Engineer: The surface to cover is a largely helical patch on a metallopeptidase from a Planctomycetota bacterium, and the design is a 72-residue minibinder.

Target sequence: MHIPQAQSYVNLKKSNVQPWVILHEMAHAWHDQVVTFKDPEIIAAYRAAVESKKYDEVLHMKRKSTRHYALTDHKEYFAEGTEAYVGTNDFYPFVRPELKEHDPQFHAILEKIWGRP

Starting binder: QSLRRLLFRFFNQLLEILAEIRRYRRAGDFRRYRYARRIYRQLFRIFIRFARRVRDISRREIARSIRVLRRQ

Modelled complex:
Amino acid sequence: MHIPQAQSYVNLKKSNVQPWVILHEMAHAWHDQVVTFKDPEIIAAYRAAVESKKYDEVLHMKRKSTRHYALTDHKEYFAEGTEAYVGTNDFYPFVRPELKEHDPQFHAILEKIWGRP
Amino acid sequence: QSLRRLLFRFFNQLLEILAEIRRYRRAGDFRRYRYARRIYRQLFRIFIRFARRVRDISRREIARSIRVLRRQ
């Protein structure tokens, strides 16, 4: 079992510093204006993720298992995946190596978009 | 419109993280100091890529506008 990243207990004290929120919003803008929301590979990966149920109950940063926010729609799936690929997300998979193991199809798509680390 | 505004907000977040890094160092909070530095480096790399893309989009729009005007 993978334990959430140790930094889940080391948060920035100032409440207006929300780096993953700004990354999430950037991902939406990039999806819209560079990739397009109609990208068939992202839509197919999202549907496969829904059908596989592998995101239905995952660890959350606060230790409760719950439905991953990425299942909301393919746009949130892309933004949540971007957070895991680039930085640290609040649902498992939290980081890029975990994302690659959990959802290799989507990891490959994100690698094309964001480049190799 | 939305890309440039988002780039500005991204820049401001980086400035706030730098301020937090300084605060943590002065306070001896080395756990938060190291975490904030790691976050800063991750976001800075993405900020640069995002800024480059916004620049490239703007250049293409300018080039297209010039071509339209030259056909007059």

How do they meet?

Analyst: The binder's first helix runs along target residues including Val17, Ile22, Glu25 and Met26, while its second reaches the target's Trp20, Trp30, Val86 and Trp114. Structures and outcomes here all come from computational prediction, with no assay behind them. Each candidate is built on the best design so far, the incumbent, and compared with it.

Engineer: Predict the outcome of the binder swaps p.Leu6Gln, p.Arg9Glu and p.Gln42Tyr together on complex formation.

Analyst: It is predicted to be strongly disfavoured, so the starting design stays. Binder Leu6 originally rests on target Glu25 and Met26, Arg9 forms a salt bridge with that glutamate, and Gln42 only grazes the target. The candidate has no reliable pose. Lost packing and charge repulsion are plausible causes, but no single swap can be blamed.

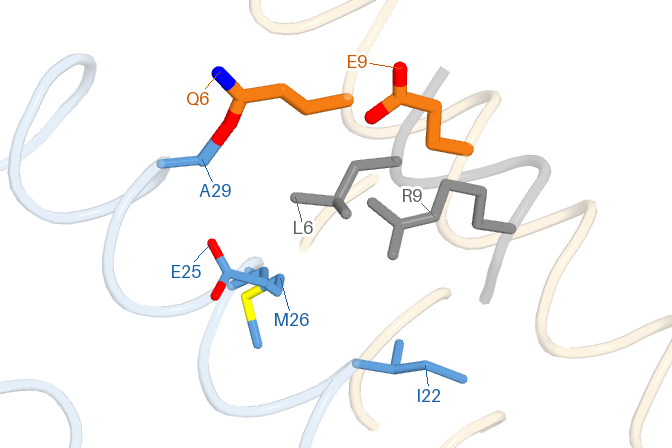
Binder swaps p.Leu6Gln and p.Arg9Glu, with old side chains gray, new ones orange, and target Ile22, Glu25, Met26 and Ala29 blue. Only one of the repeated predictions is pictured each time, with dashes for its possible hydrogen bonds; the description keeps to bonds found in a majority of the models.

Engineer: So if I introduce p.Gln13Ser, does binding go down?

Analyst: Yes, predicted binding drops, and the swap is discarded. Gln13, on the binder's first helix, hydrogen-bonds to the backbone of target Asn16 and lies against Ile22. Serine may be too short to do either, though the model cannot place this candidate with confidence.

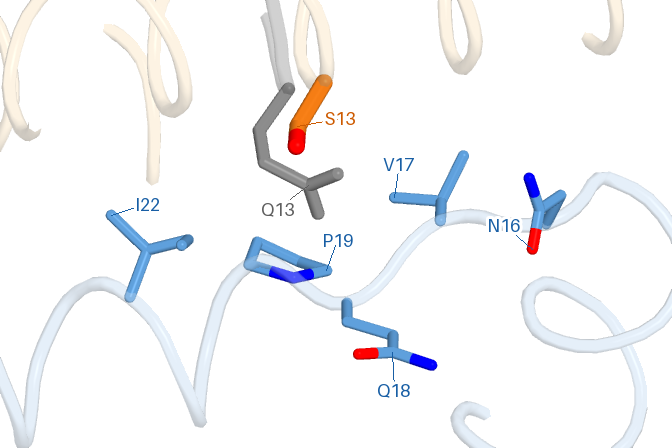
Binder swap p.Gln13Ser near target Asn16, Gln18 and Ile22.

Engineer: What's the effect of p.Arg38Met on binding?

Analyst: Neutral, as modelled, so arginine stays. Binder Arg38, on the second helix, only brushes target Gln5, and methionine finds no lasting partner. Some contacts appear elsewhere, including binder Ile46 against target Met26, but this position seems peripheral.

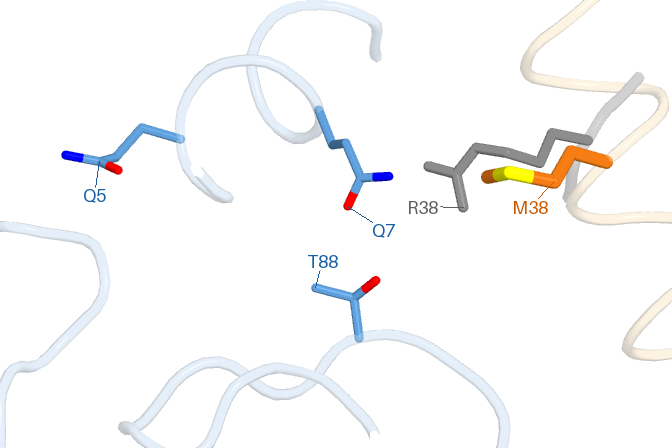
Binder swap p.Arg38Met with target Gln5, Gln7 and Thr88.

Engineer: What does p.Phe10Gln do to complex formation?

Analyst: It is predicted to be strongly disfavoured, and the incumbent stands. Phe10, on the binder's first helix, covers target Ile22 and Met26, whereas the glutamine version has no dependable pose. A flexible polar amide probably substitutes poorly for a flat ring on these nonpolar side chains.

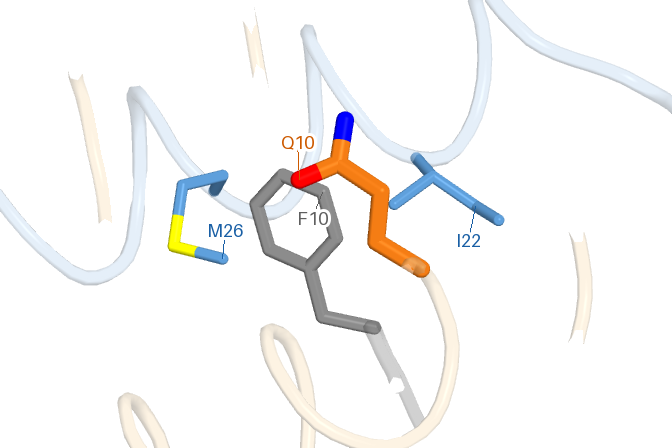
Binder swap p.Phe10Gln with target Ile22 and Met26.

Engineer: If I combine p.Glu16Leu, p.Gln42Pro and p.Arg45His, does binding go down?

Analyst: No, predicted binding goes up, and all three are carried forward. Binder position 16 trades a salt bridge with target Lys14 for packing against the loop residues Asn16 and Val17. On the binder's second helix, Pro42 just grazes target Val86, and position 45 has no stable contact before or after. Burying leucine against valine may be worth more than the ion pair, but the credit belongs to the set.

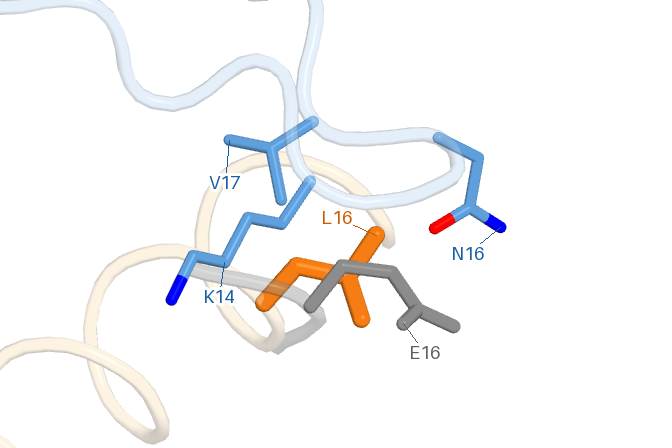
Binder swap p.Glu16Leu with target Lys14, Asn16 and Val17.

Engineer: How does p.Arg49Val affect binding?

Analyst: Positively, by prediction, making this the incumbent. Binder Arg49 hydrogen-bonds to the backbone of target Ile113 and Trp114 and leans on Trp114. Valine gives up those bonds but touches both Trp30 and Trp114 of the target. A compact nonpolar group probably suits these rings and avoids the cost of stripping water from a charge. Binder Pro42 also gains contact with target Pro117.

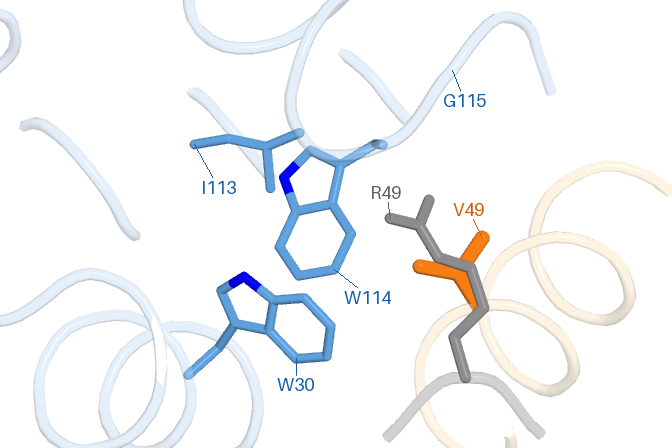
Binder swap p.Arg49Val with target Trp30, Ile113 and Trp114.

Engineer: Predict the outcome of p.Phe50Met on complex formation.

Analyst: It is predicted to be essentially unaffected, so phenylalanine remains. Binder Phe50 sits against target Met26 and Trp30. Methionine keeps both and adds Trp114, while binder Pro42 loses target Pro117. Either large hydrophobic side chain appears able to fill this space.

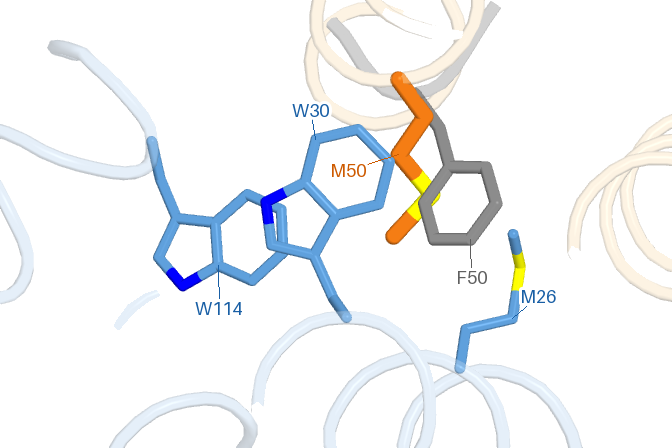
Binder swap p.Phe50Met with target Met26, Trp30 and Trp114.

Engineer: So if I introduce p.His45Arg, does binding go down?

Analyst: Yes, it drops sharply in the prediction, and histidine stays. Although it has no stable contact when first introduced, binder His45 in the current incumbent hydrogen-bonds to the backbone of target Trp114 and lies against Arg116 and Pro117. Arginine retains only Pro117. The short ring seems to put its hydrogen-bonding group at the right distance from the target's tail.

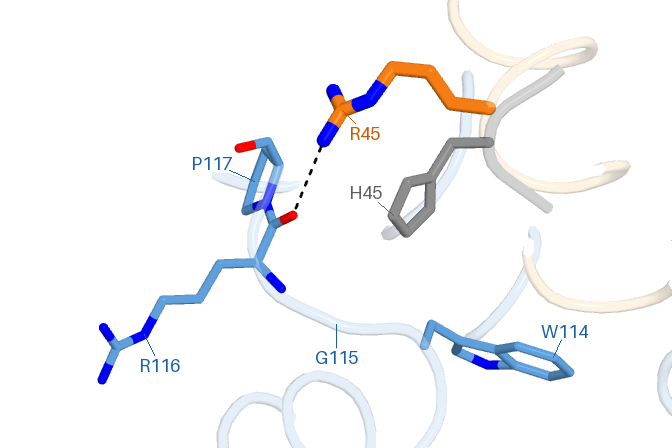
Binder swap p.His45Arg with target Trp114, Arg116 and Pro117.

Engineer: What's the effect of p.Phe10His on binding?

Analyst: Positive, as computed, and the swap is kept. Binder His10 holds on to target Met26 but lets go of Ile22, which binder Gln13 now touches. Given the earlier glutamine result, I infer that a flat aromatic ring matters more at position 10 than being strongly hydrophobic. The contacts alone don't show why histidine beats phenylalanine.

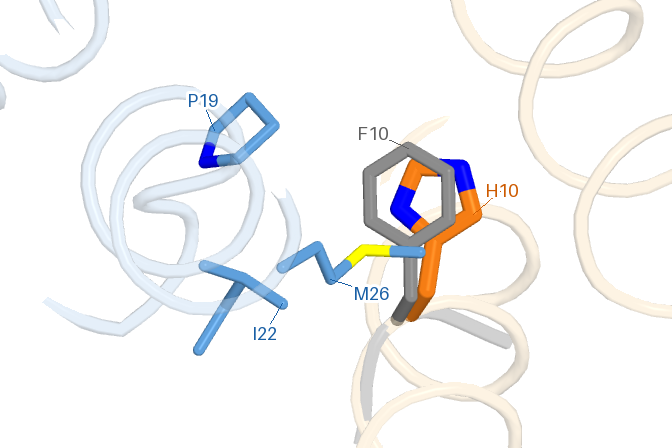
Binder swap p.Phe10His with target Pro19, Ile22 and Met26.

Engineer: How does complex formation respond to p.Arg53His?

Analyst: It is predicted to be favoured, and this candidate becomes the incumbent. Arg53, on the binder's second helix, touches target Trp30 and Val34, while histidine touches only Val34. Binder Pro42 regains target Pro117. A smaller, mostly uncharged side chain may suit this nonpolar edge, even with less direct contact.

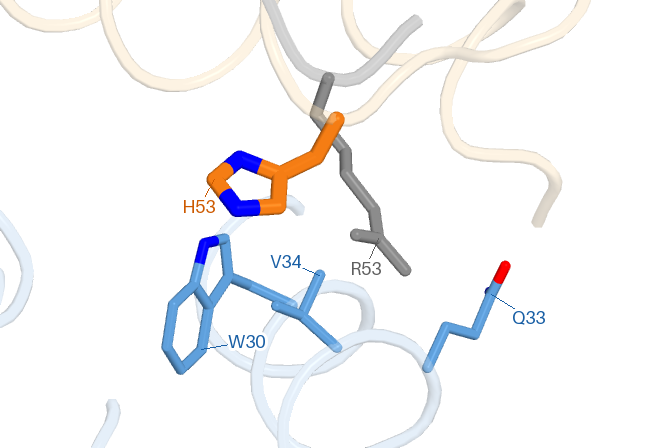
Binder swap p.Arg53His with target Trp30, Gln33 and Val34.

Engineer: With p.Pro42Gly, does binding go down?

Analyst: Yes, modelled binding falls, so proline stays. Binder Pro42 rests against target Pro117, whereas glycine only skims that residue and Val86. Removing the ring takes away nonpolar surface and may loosen the second helix. A new hydrogen bond from binder Arg38 to target Thr88 apparently does not compensate.

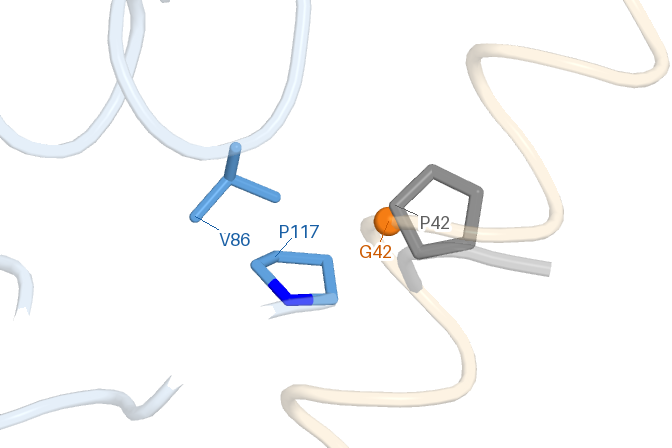
Binder swap p.Pro42Gly with target Val86 and Pro117.

Engineer: Briefly, what's the effect of p.Gln13His on binding?

Analyst: Strongly negative, by prediction, and the incumbent holds. Binder Gln13 now hydrogen-bonds to the backbone of target Gln18 and contacts Pro19 and Ile22. Histidine keeps only Ile22, and binder Leu6 comes away from target Glu25 and Met26. Together with serine's result, this suggests that the loop calls for glutamine's reach and flexible amide.

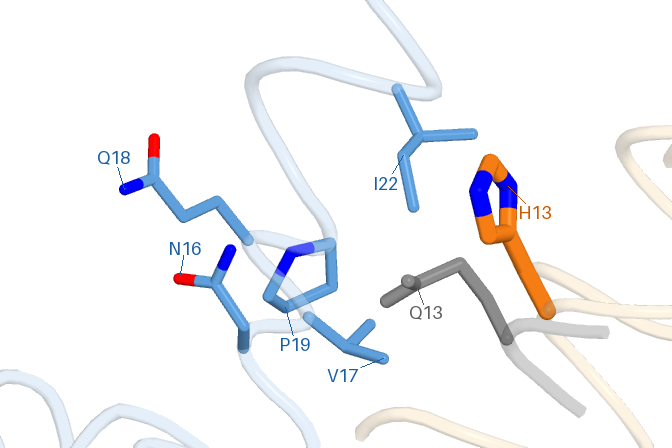
Binder swap p.Gln13His with target Gln18, Pro19 and Ile22.

Engineer: Predict the outcome of p.Leu6Arg on complex formation.

Analyst: It is predicted to be strongly disfavoured, so leucine remains. Binder Leu6 lies across target Glu25 and Met26, but arginine hardly reaches the glutamate despite its opposite charge. The binder shifts position, and its Gln13 loses the bond to target Gln18. This spot probably needs nonpolar packing more than charge pairing.

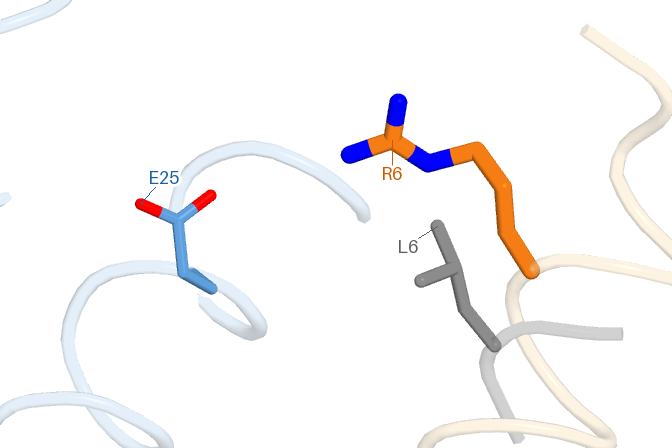
Binder swap p.Leu6Arg near target Glu25, with the old binder laid onto the new pose.

Engineer: And if I introduce p.Leu6Gln alone, does binding go down?

Analyst: Yes, predicted binding drops steeply, and the swap is rejected. Binder Gln6 touches target Ala29 in place of Glu25 and Met26, and the binder's Gln13 and Ile17 both lose target Pro19. An uncharged polar side chain therefore fares badly too, which suggests that leucine helps seat the first helix.

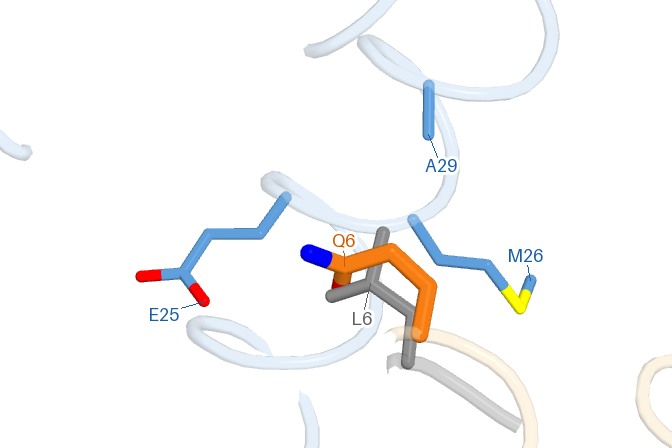
Binder swap p.Leu6Gln with target Glu25, Met26 and Ala29.

Engineer: What's the effect of p.Ile46Met on binding?

Analyst: Negative, as modelled, so isoleucine stays. Binder Ile46 meets target Val86 and Trp114, and methionine keeps both while adding Leu23. The contacts don't explain the decline, though immobilising a more flexible side chain may carry a cost.

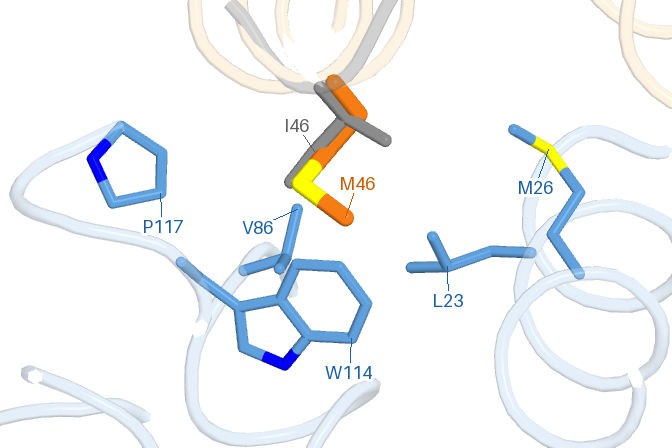
Binder swap p.Ile46Met with target Leu23, Val86 and Trp114.

Engineer: What does p.Leu16Tyr do to complex formation?

Analyst: It is predicted to be disfavoured, leaving the incumbent in place. Both side chains touch target Val17, but with tyrosine, binder Ile17 loses target Pro19, and binder Glu20 loses target Leu12 and its hydrogen bond to Ser15. The bulkier ring may nudge this stretch of helix away.

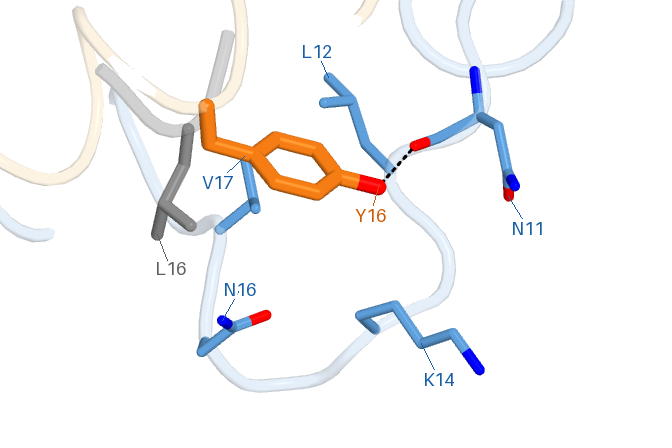
Binder swap p.Leu16Tyr with target Leu12, Asn16 and Val17.

Engineer: So if I introduce p.Leu3Ile, does binding go down?

Analyst: Yes, it is expected to drop, and leucine is retained. Binder Leu3 contacts target Ala29 and Gln33, while isoleucine reaches only Gln33. The backbone of binder Gln1 also loses its hydrogen bond to that residue. Branching closer to the backbone probably fits less well here.

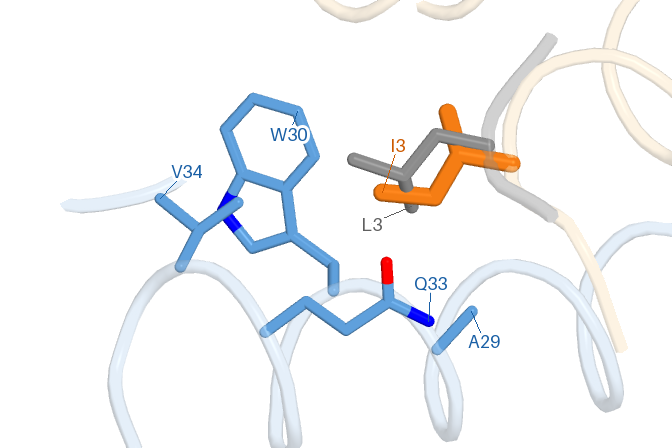
Binder swap p.Leu3Ile with target Ala29, Trp30 and Gln33.

Engineer: Which design comes out best overall?

Analyst: The one carrying p.Phe10His, p.Glu16Leu, p.Gln42Pro, p.Arg45His, p.Arg49Val and p.Arg53His. It is predicted to be far better than the start, with a confidently modelled interface.

Its sequence: QSLRRLLFRHFNQLLLILAEIRRYRRAGDFRRYRYARRIYRPLFHIFIVFARHVRDISRREIARSIRVLRRQ

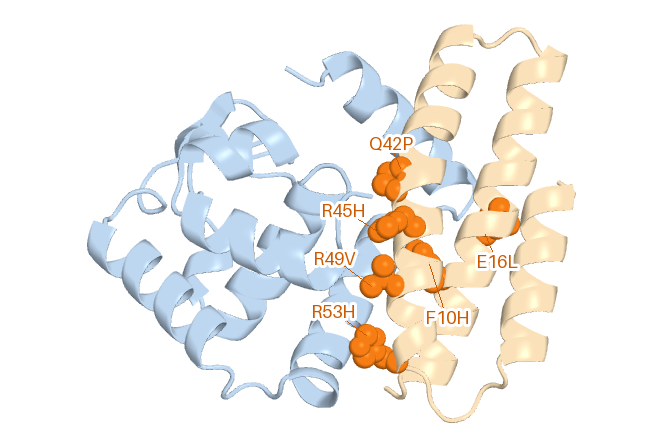
The whole final complex, with the target pale blue, the binder pale orange, and side chains that differ from the start as orange spheres.

Engineer: What does this target want from a binder?

Analyst: On the binder's first helix, the predictions favour leucine at 3 and 6, against the target helix running from Glu25 to Gln33. They favour a ring at 10 over target Met26, preferably histidine, and glutamine at 13 to bond with the target's loop backbone. At 16, beside target Val17, leucine is preferred to tyrosine.

On the second helix, they favour proline at 42 and histidine at 45 against the target's tail, and compact branched side chains, isoleucine at 46 and valine at 49, around target Trp114. Position 50 takes phenylalanine or methionine, and 53 does better with histidine than arginine.

They argue against glutamine or arginine at 6, glutamine at 10, serine or histidine at 13, glycine at 42, and arginine at 45 or 49. Even isoleucine at 3 and methionine at 46 lower predicted binding, so side-chain shape appears to matter alongside hydrophobic character.